# A Nanobody Against the Helical Face of Ribosome-Binding Factor A

The surface this nanobody covers on ribosome-binding factor A from Actinomycetota is mostly helical, with an adjoining stretch of strand. Leucines and a proline lie among acidic side chains, offering both nonpolar packing and polar partners. All structures and binding outcomes here come from computation, not experiment.

Target: MLLVNQRRNKPVRRGGPKYARTDRVKELIREIVATEIERMGDERLFSVAITGADVDNELAKAIVYFDVLDEEDLPTAQLALDENRYRFQKAFGEGTRMRRTPRFEFQLDASIGGASRIEKILGDIKASEQESN

Starting binder: QVQLQESGGGLVQAGGSLRLSCAASAAIFGLPGMGWYRQAPGKERAAAAAASKNGKGFAADSVKGRFTISRDNAKNTVYLQMNSLKPEDTAVYYCAAYDLTAGGYPYWGQGTQVTVSS

Numbering is sequential along each chain and follows no antibody scheme. Initially, binder Y37, A47, A50, Y98 and Y105 cover the target's helical stretch from L74 to E83. Binder K56 forms a salt bridge with target D73, while the CDR3 loop reaches the strand at target L108. Each trial modifies the best design so far, called the incumbent.

## Trial 1: L100F and G103S

With L100F and G103S, the binder is predicted to bind far less tightly. In the incumbent's CDR3, L100 grazes target E71, L74, L108 and R117, and G103 shares a backbone-to-backbone hydrogen bond with target L108. The variant cannot be placed reliably, so its contacts are unknown, and neither substitution can be blamed alone. Both are dropped.

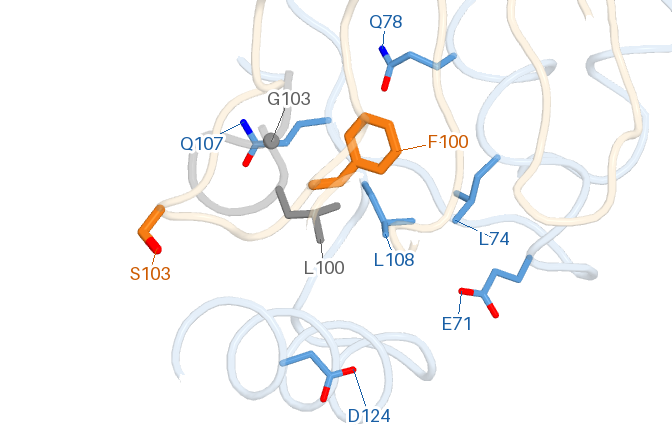
L100F and G103S near target E71, L74, Q107 and L108, with old side chains gray, new ones orange and target residues blue. Dashes in these pictures mark polar contacts in a single prediction; a bond that most other predictions lack is treated as absent in the text.

## Trial 2: G57A

The modeled complex suggests that G57A tightens binding. This CDR2 position only brushes target T76 before and after, so contacts do not explain the gain. Alanine may help by restricting a flexible backbone. The variant becomes the incumbent.

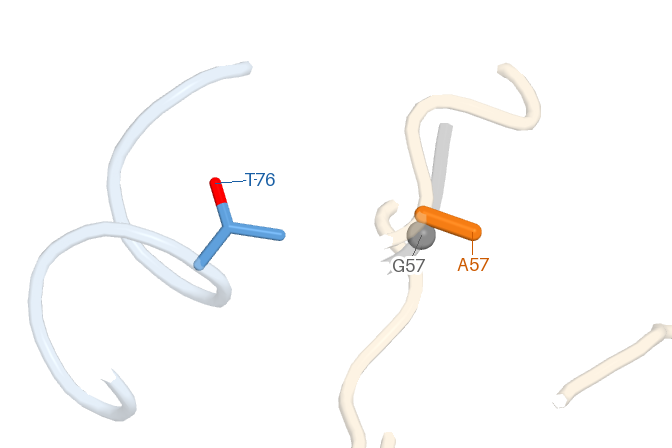
G57A beside target T76.

## Trial 3: P32G and A59P

P32G and A59P leave the binder's predicted hold much looser. CDR1 position 32 loses its faint touch on target P75, while CDR2 position 59 goes from skimming target R44 and L79 to a backbone hydrogen bond with R44. Binder N54 and L100 also gain contacts, but framework Y37 stops packing against target L79. Both substitutions alter backbone freedom, which may outweigh the added contacts. Neither is kept.

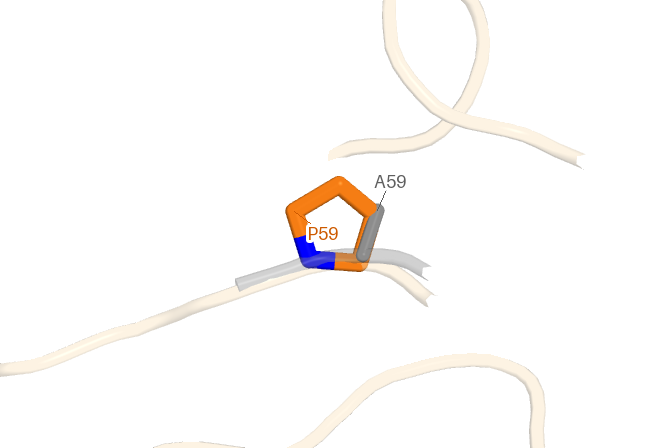
A59P, with no target residue near enough to be drawn.

## Trial 4: L100S

After L100S, the binder is expected to lose affinity relative to the incumbent. Leucine here rests against target E71, whereas serine makes only glancing contact with target L74 and L108. The small polar side chain probably covers too little of this surface, and L100 stays.

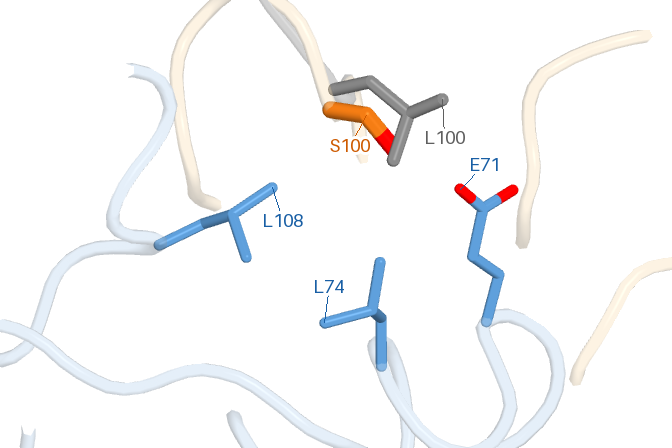
L100S near target E71, L74 and L108.

## Trial 5: F58S, Y98R and Y105D

The binder bearing F58S, Y98R and Y105D is predicted to underperform the incumbent by a wide margin. Three aromatic side chains disappear: F58 from target E43, R44 and T76; Y98 from target L74, P75 and Q78; and Y105 from target P75 and Q78. No dependable pose emerges. Polar and charged replacements plausibly suit this partly nonpolar patch poorly, though their effects cannot be separated. The incumbent stands.

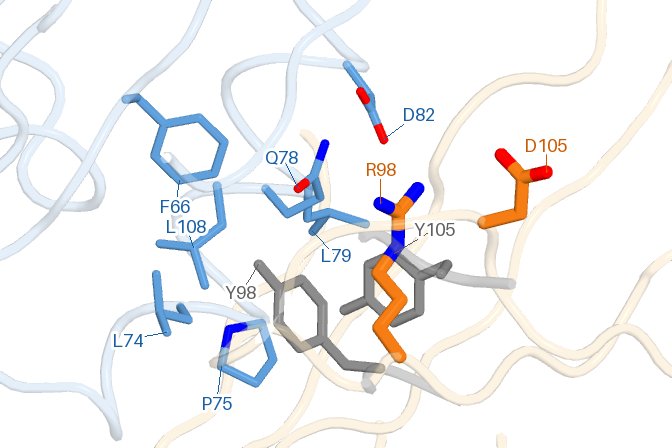
Y98R and Y105D, laid onto the earlier design's pose, near target L74, P75, Q78 and D82.

## Trial 6: Y98W

With Y98W in place, the target is engaged less well in the model. Tryptophan retains the tyrosine's packing on target L74, P75 and Q78, reaches target L108 and adds a hydrogen bond to Q78. These contacts do not account for the loss, a reminder that touching more of a target need not improve the fit. The incumbent is unchanged.

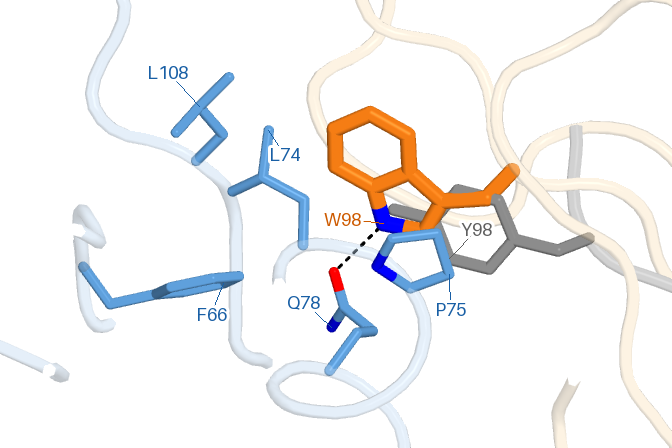
Y98W among target F66, L74, P75, Q78 and L108.

## Trial 7: G103Y

With G103Y, the modeled binder appears to bind far less tightly. Glycine pairs its backbone with that of target L108, while the tyrosine variant finds no trustworthy placement. This time position 103 changes alone, suggesting that the close approach to the strand depends on glycine's small size or unusual backbone angles. G103 is retained.

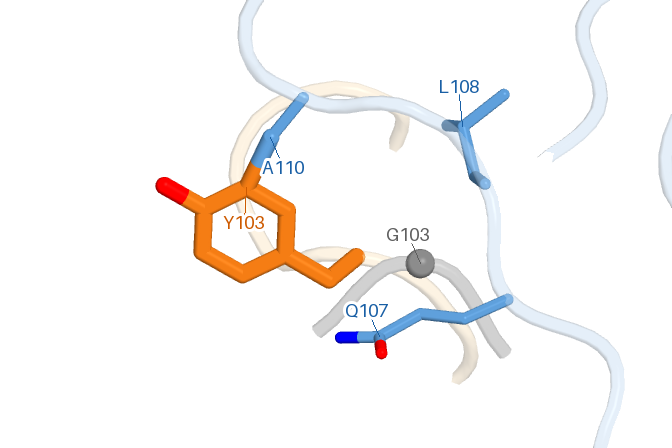
G103Y beside target Q107, L108 and A110.

## Trial 8: S52G, Y98W and Y105F

The modeled complex suggests that S52G, Y98W and Y105F together loosen binding greatly. CDR2 position 52 gives up its packing on target E72. W98 again adds contacts with target L108 and Q78, and F105 keeps the ring's packing but loses the hydrogen bond to the backbone of target P75. Binder N54 gains a hydrogen bond to target D73. Lost support in CDR2 may contribute, but S52G is not tested alone. The set is discarded.

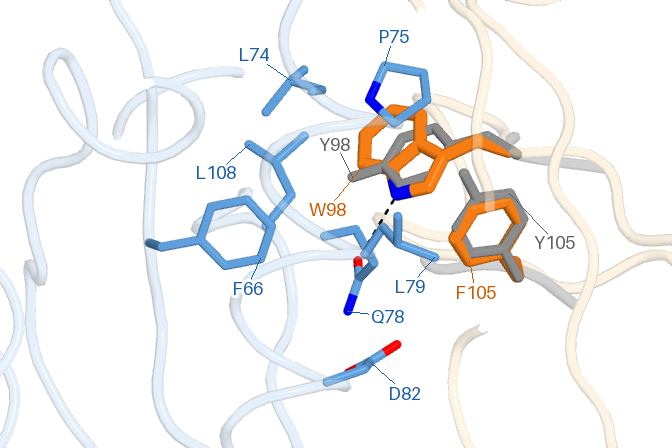
Y98W and Y105F near target L74, P75, Q78 and L108.

## Trial 9: F58A and Y105F

F58A and Y105F leave the predicted hold on the target tighter. A58 still packs against target R44 and T76 but no longer against E43. F105 stays on target P75 and Q78 without the tyrosine's hydrogen bond.

Other contacts shift too. Binder A50 and S52 settle against target P75, and binder A59 gains a backbone hydrogen bond to target R44. Binder Y37, A50 and Y98 lose packing on target L79, T76 and P75, respectively. The pair may let CDR2 seat more favorably, and both substitutions enter the incumbent.

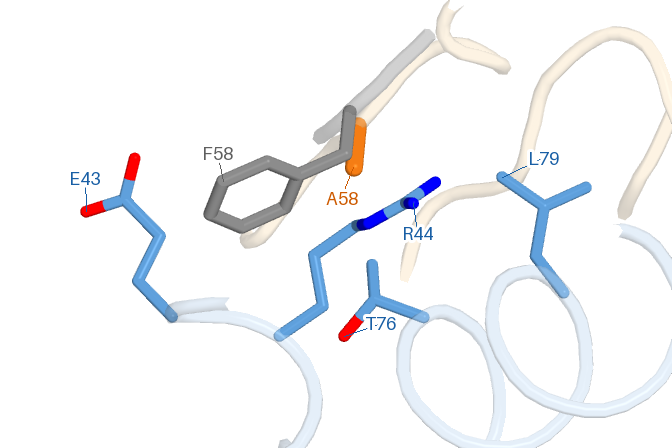
F58A near target E43, R44, T76 and L79.

## Trial 10: Y98W, G104Y and P106A

After Y98W, G104Y and P106A, the binder shows a computed gain in affinity. W98 adds packing on target L108 while preserving contact with target L74 and Q78, including a hydrogen bond to Q78 that the incumbent's tyrosine now also makes. Y104 lies against target Q107, where glycine merely grazed target Q78. Position 106 has no lasting target contact in either form. Binder Y37 regains target L79, and binder L100 eases off target E71.

All three are carried forward. Since Y98W alone was unfavorable in trial 6, its value may depend on its neighbors, or the other substitutions may offset its cost.

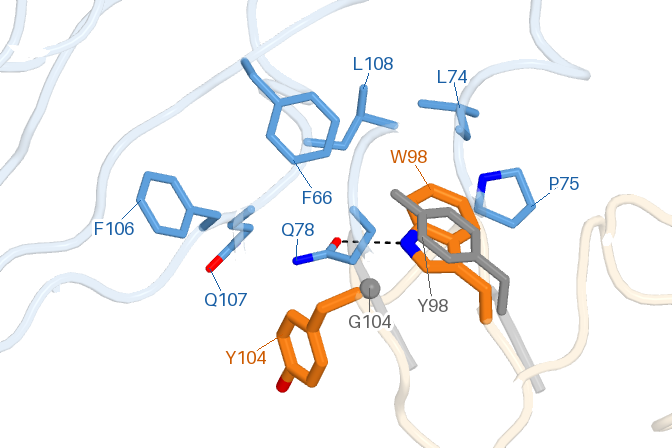
Y98W and G104Y near target L74, Q78, Q107 and L108.

## Trial 11: A50L

The binder bearing A50L falls far short of the incumbent in predicted binding. Leucine meets target P75 and L79, as alanine does, and binder N54 gains contact with target E72. However, framework Y37 loses its packing on target L79 and D82, and framework A47 loses L79. The larger side chain seems to prop the framework away from the helix. A50 stays.

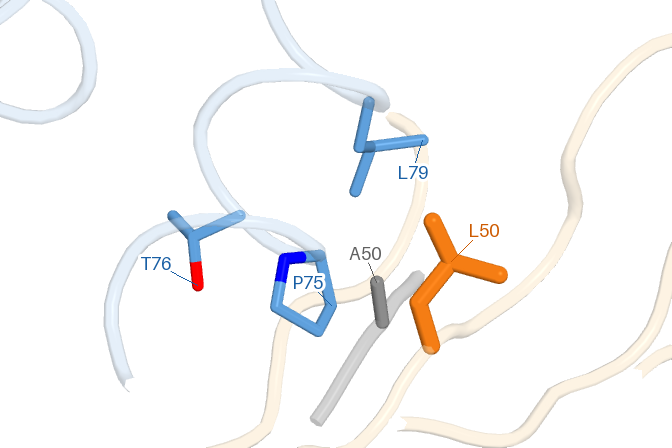
A50L facing target P75, T76 and L79.

## Trial 12: L100F

With L100F in place, the target is predicted to be engaged about as well as by the incumbent. Leucine lightly touches target E71, L74 and L108, whereas phenylalanine packs against target L74, L108 and R117, to no clear benefit. This tolerance points toward G103S as the problem in trial 1, although the surrounding sequence has since changed. L100F is not adopted.

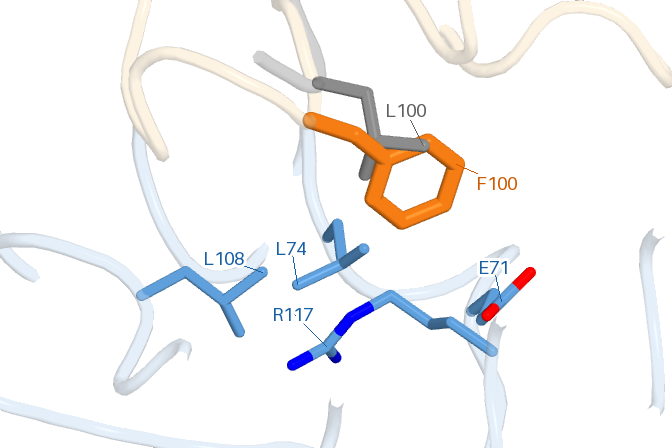
L100F among target E71, L74, L108 and R117.

## Trial 13: A50L, A59M and G103D

With A50L, A59M and G103D, the binder is expected to bind much less tightly. In the incumbent, A50 sits on target P75 and L79, while A59 and G103 make backbone hydrogen bonds to target R44 and L108, respectively. The variant's pose is too uncertain to interpret. Earlier results make the added bulk at 50 and 103 suspect, while the effect of A59M is unknown. None is kept.

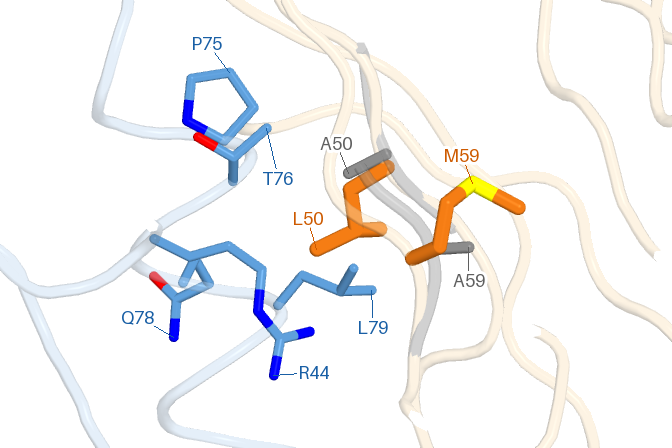
A50L and A59M, laid onto the earlier design's pose, near target R44, P75, T76 and L79.

## Trial 14: F105V

Modeling suggests that F105V loosens binding sharply. Phenylalanine covers target P75 and Q78, but the valine variant yields no reliable complex. Both tyrosine and phenylalanine pack at this spot, so a short, branched side chain probably lacks the necessary reach and flat surface. F105 remains.

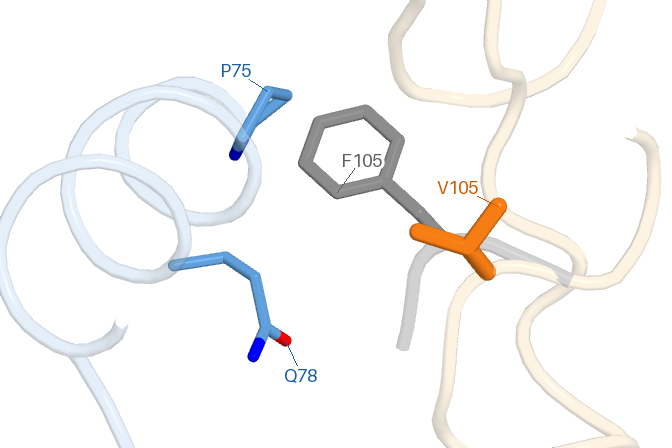
F105V, laid onto the earlier design's pose, beside target P75 and Q78.

## Trial 15: N54Q

N54Q leaves the computed hold about as it was. The longer amide rests on target E72, which asparagine only skims. Extra contact with this acidic side chain apparently contributes little, and N54 is kept.

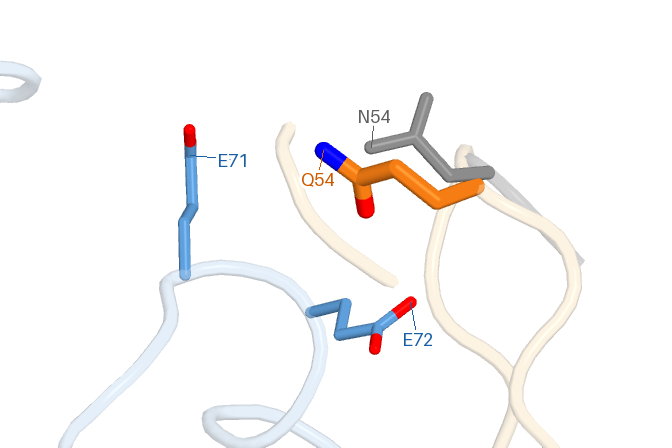
N54Q near target E71 and E72, with the old binder laid onto the new pose.

## The resulting design

The best design is the incumbent from trial 10, carrying G57A, F58A, Y98W, G104Y, Y105F and P106A. Its interface is modeled with confidence, and its predicted binding is far better than that of the starting binder.

Final binder: QVQLQESGGGLVQAGGSLRLSCAASAAIFGLPGMGWYRQAPGKERAAAAAASKNGKAAAADSVKGRFTISRDNAKNTVYLQMNSLKPEDTAVYYCAAWDLTAGYFAYWGQGTQVTVSS

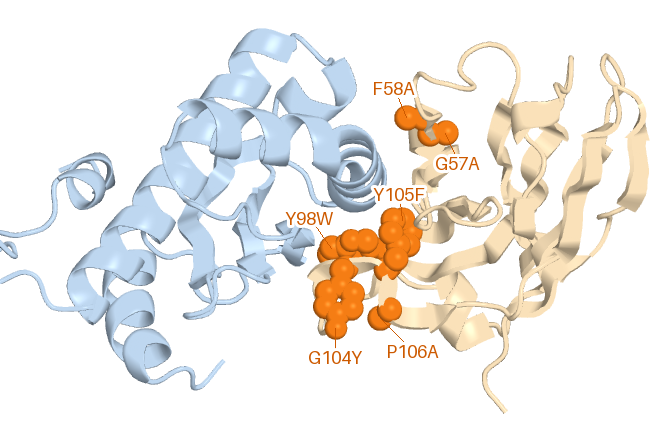
The whole final complex, with the target pale blue, the binder pale orange and side chains that differ from the start as orange spheres.

## What this target wants from a binder

The predictions favor an aromatic CDR3 built around a glycine. Binder W98 and F105 together cover target L74, P75, Q78 and L108, binder Y104 meets target Q107, and binder G103 pairs with the strand's backbone. Position 105 appears to need a ring but can do without a hydroxyl. Tryptophan at 98 is favored only in the combination that includes Y104 and A106. Position 100 accepts leucine or phenylalanine and fares worse with serine.

In CDR2, the predictions favor small side chains: alanine at 50, at 57 and, together with F105, at 58. Keeping position 50 small seems to let framework Y37 and A47 lie against target L79. Salt bridges from binder E44, K56 and D61 to target R103, D73 and R44, respectively, complete the modeled interface, though no trial tests them.

On these predictions, the changes to avoid are a side chain at 103, bulk at 50 and loss of the ring at 105. Added contacts alone are a poor guide, especially when they come at the expense of framework packing on the helix.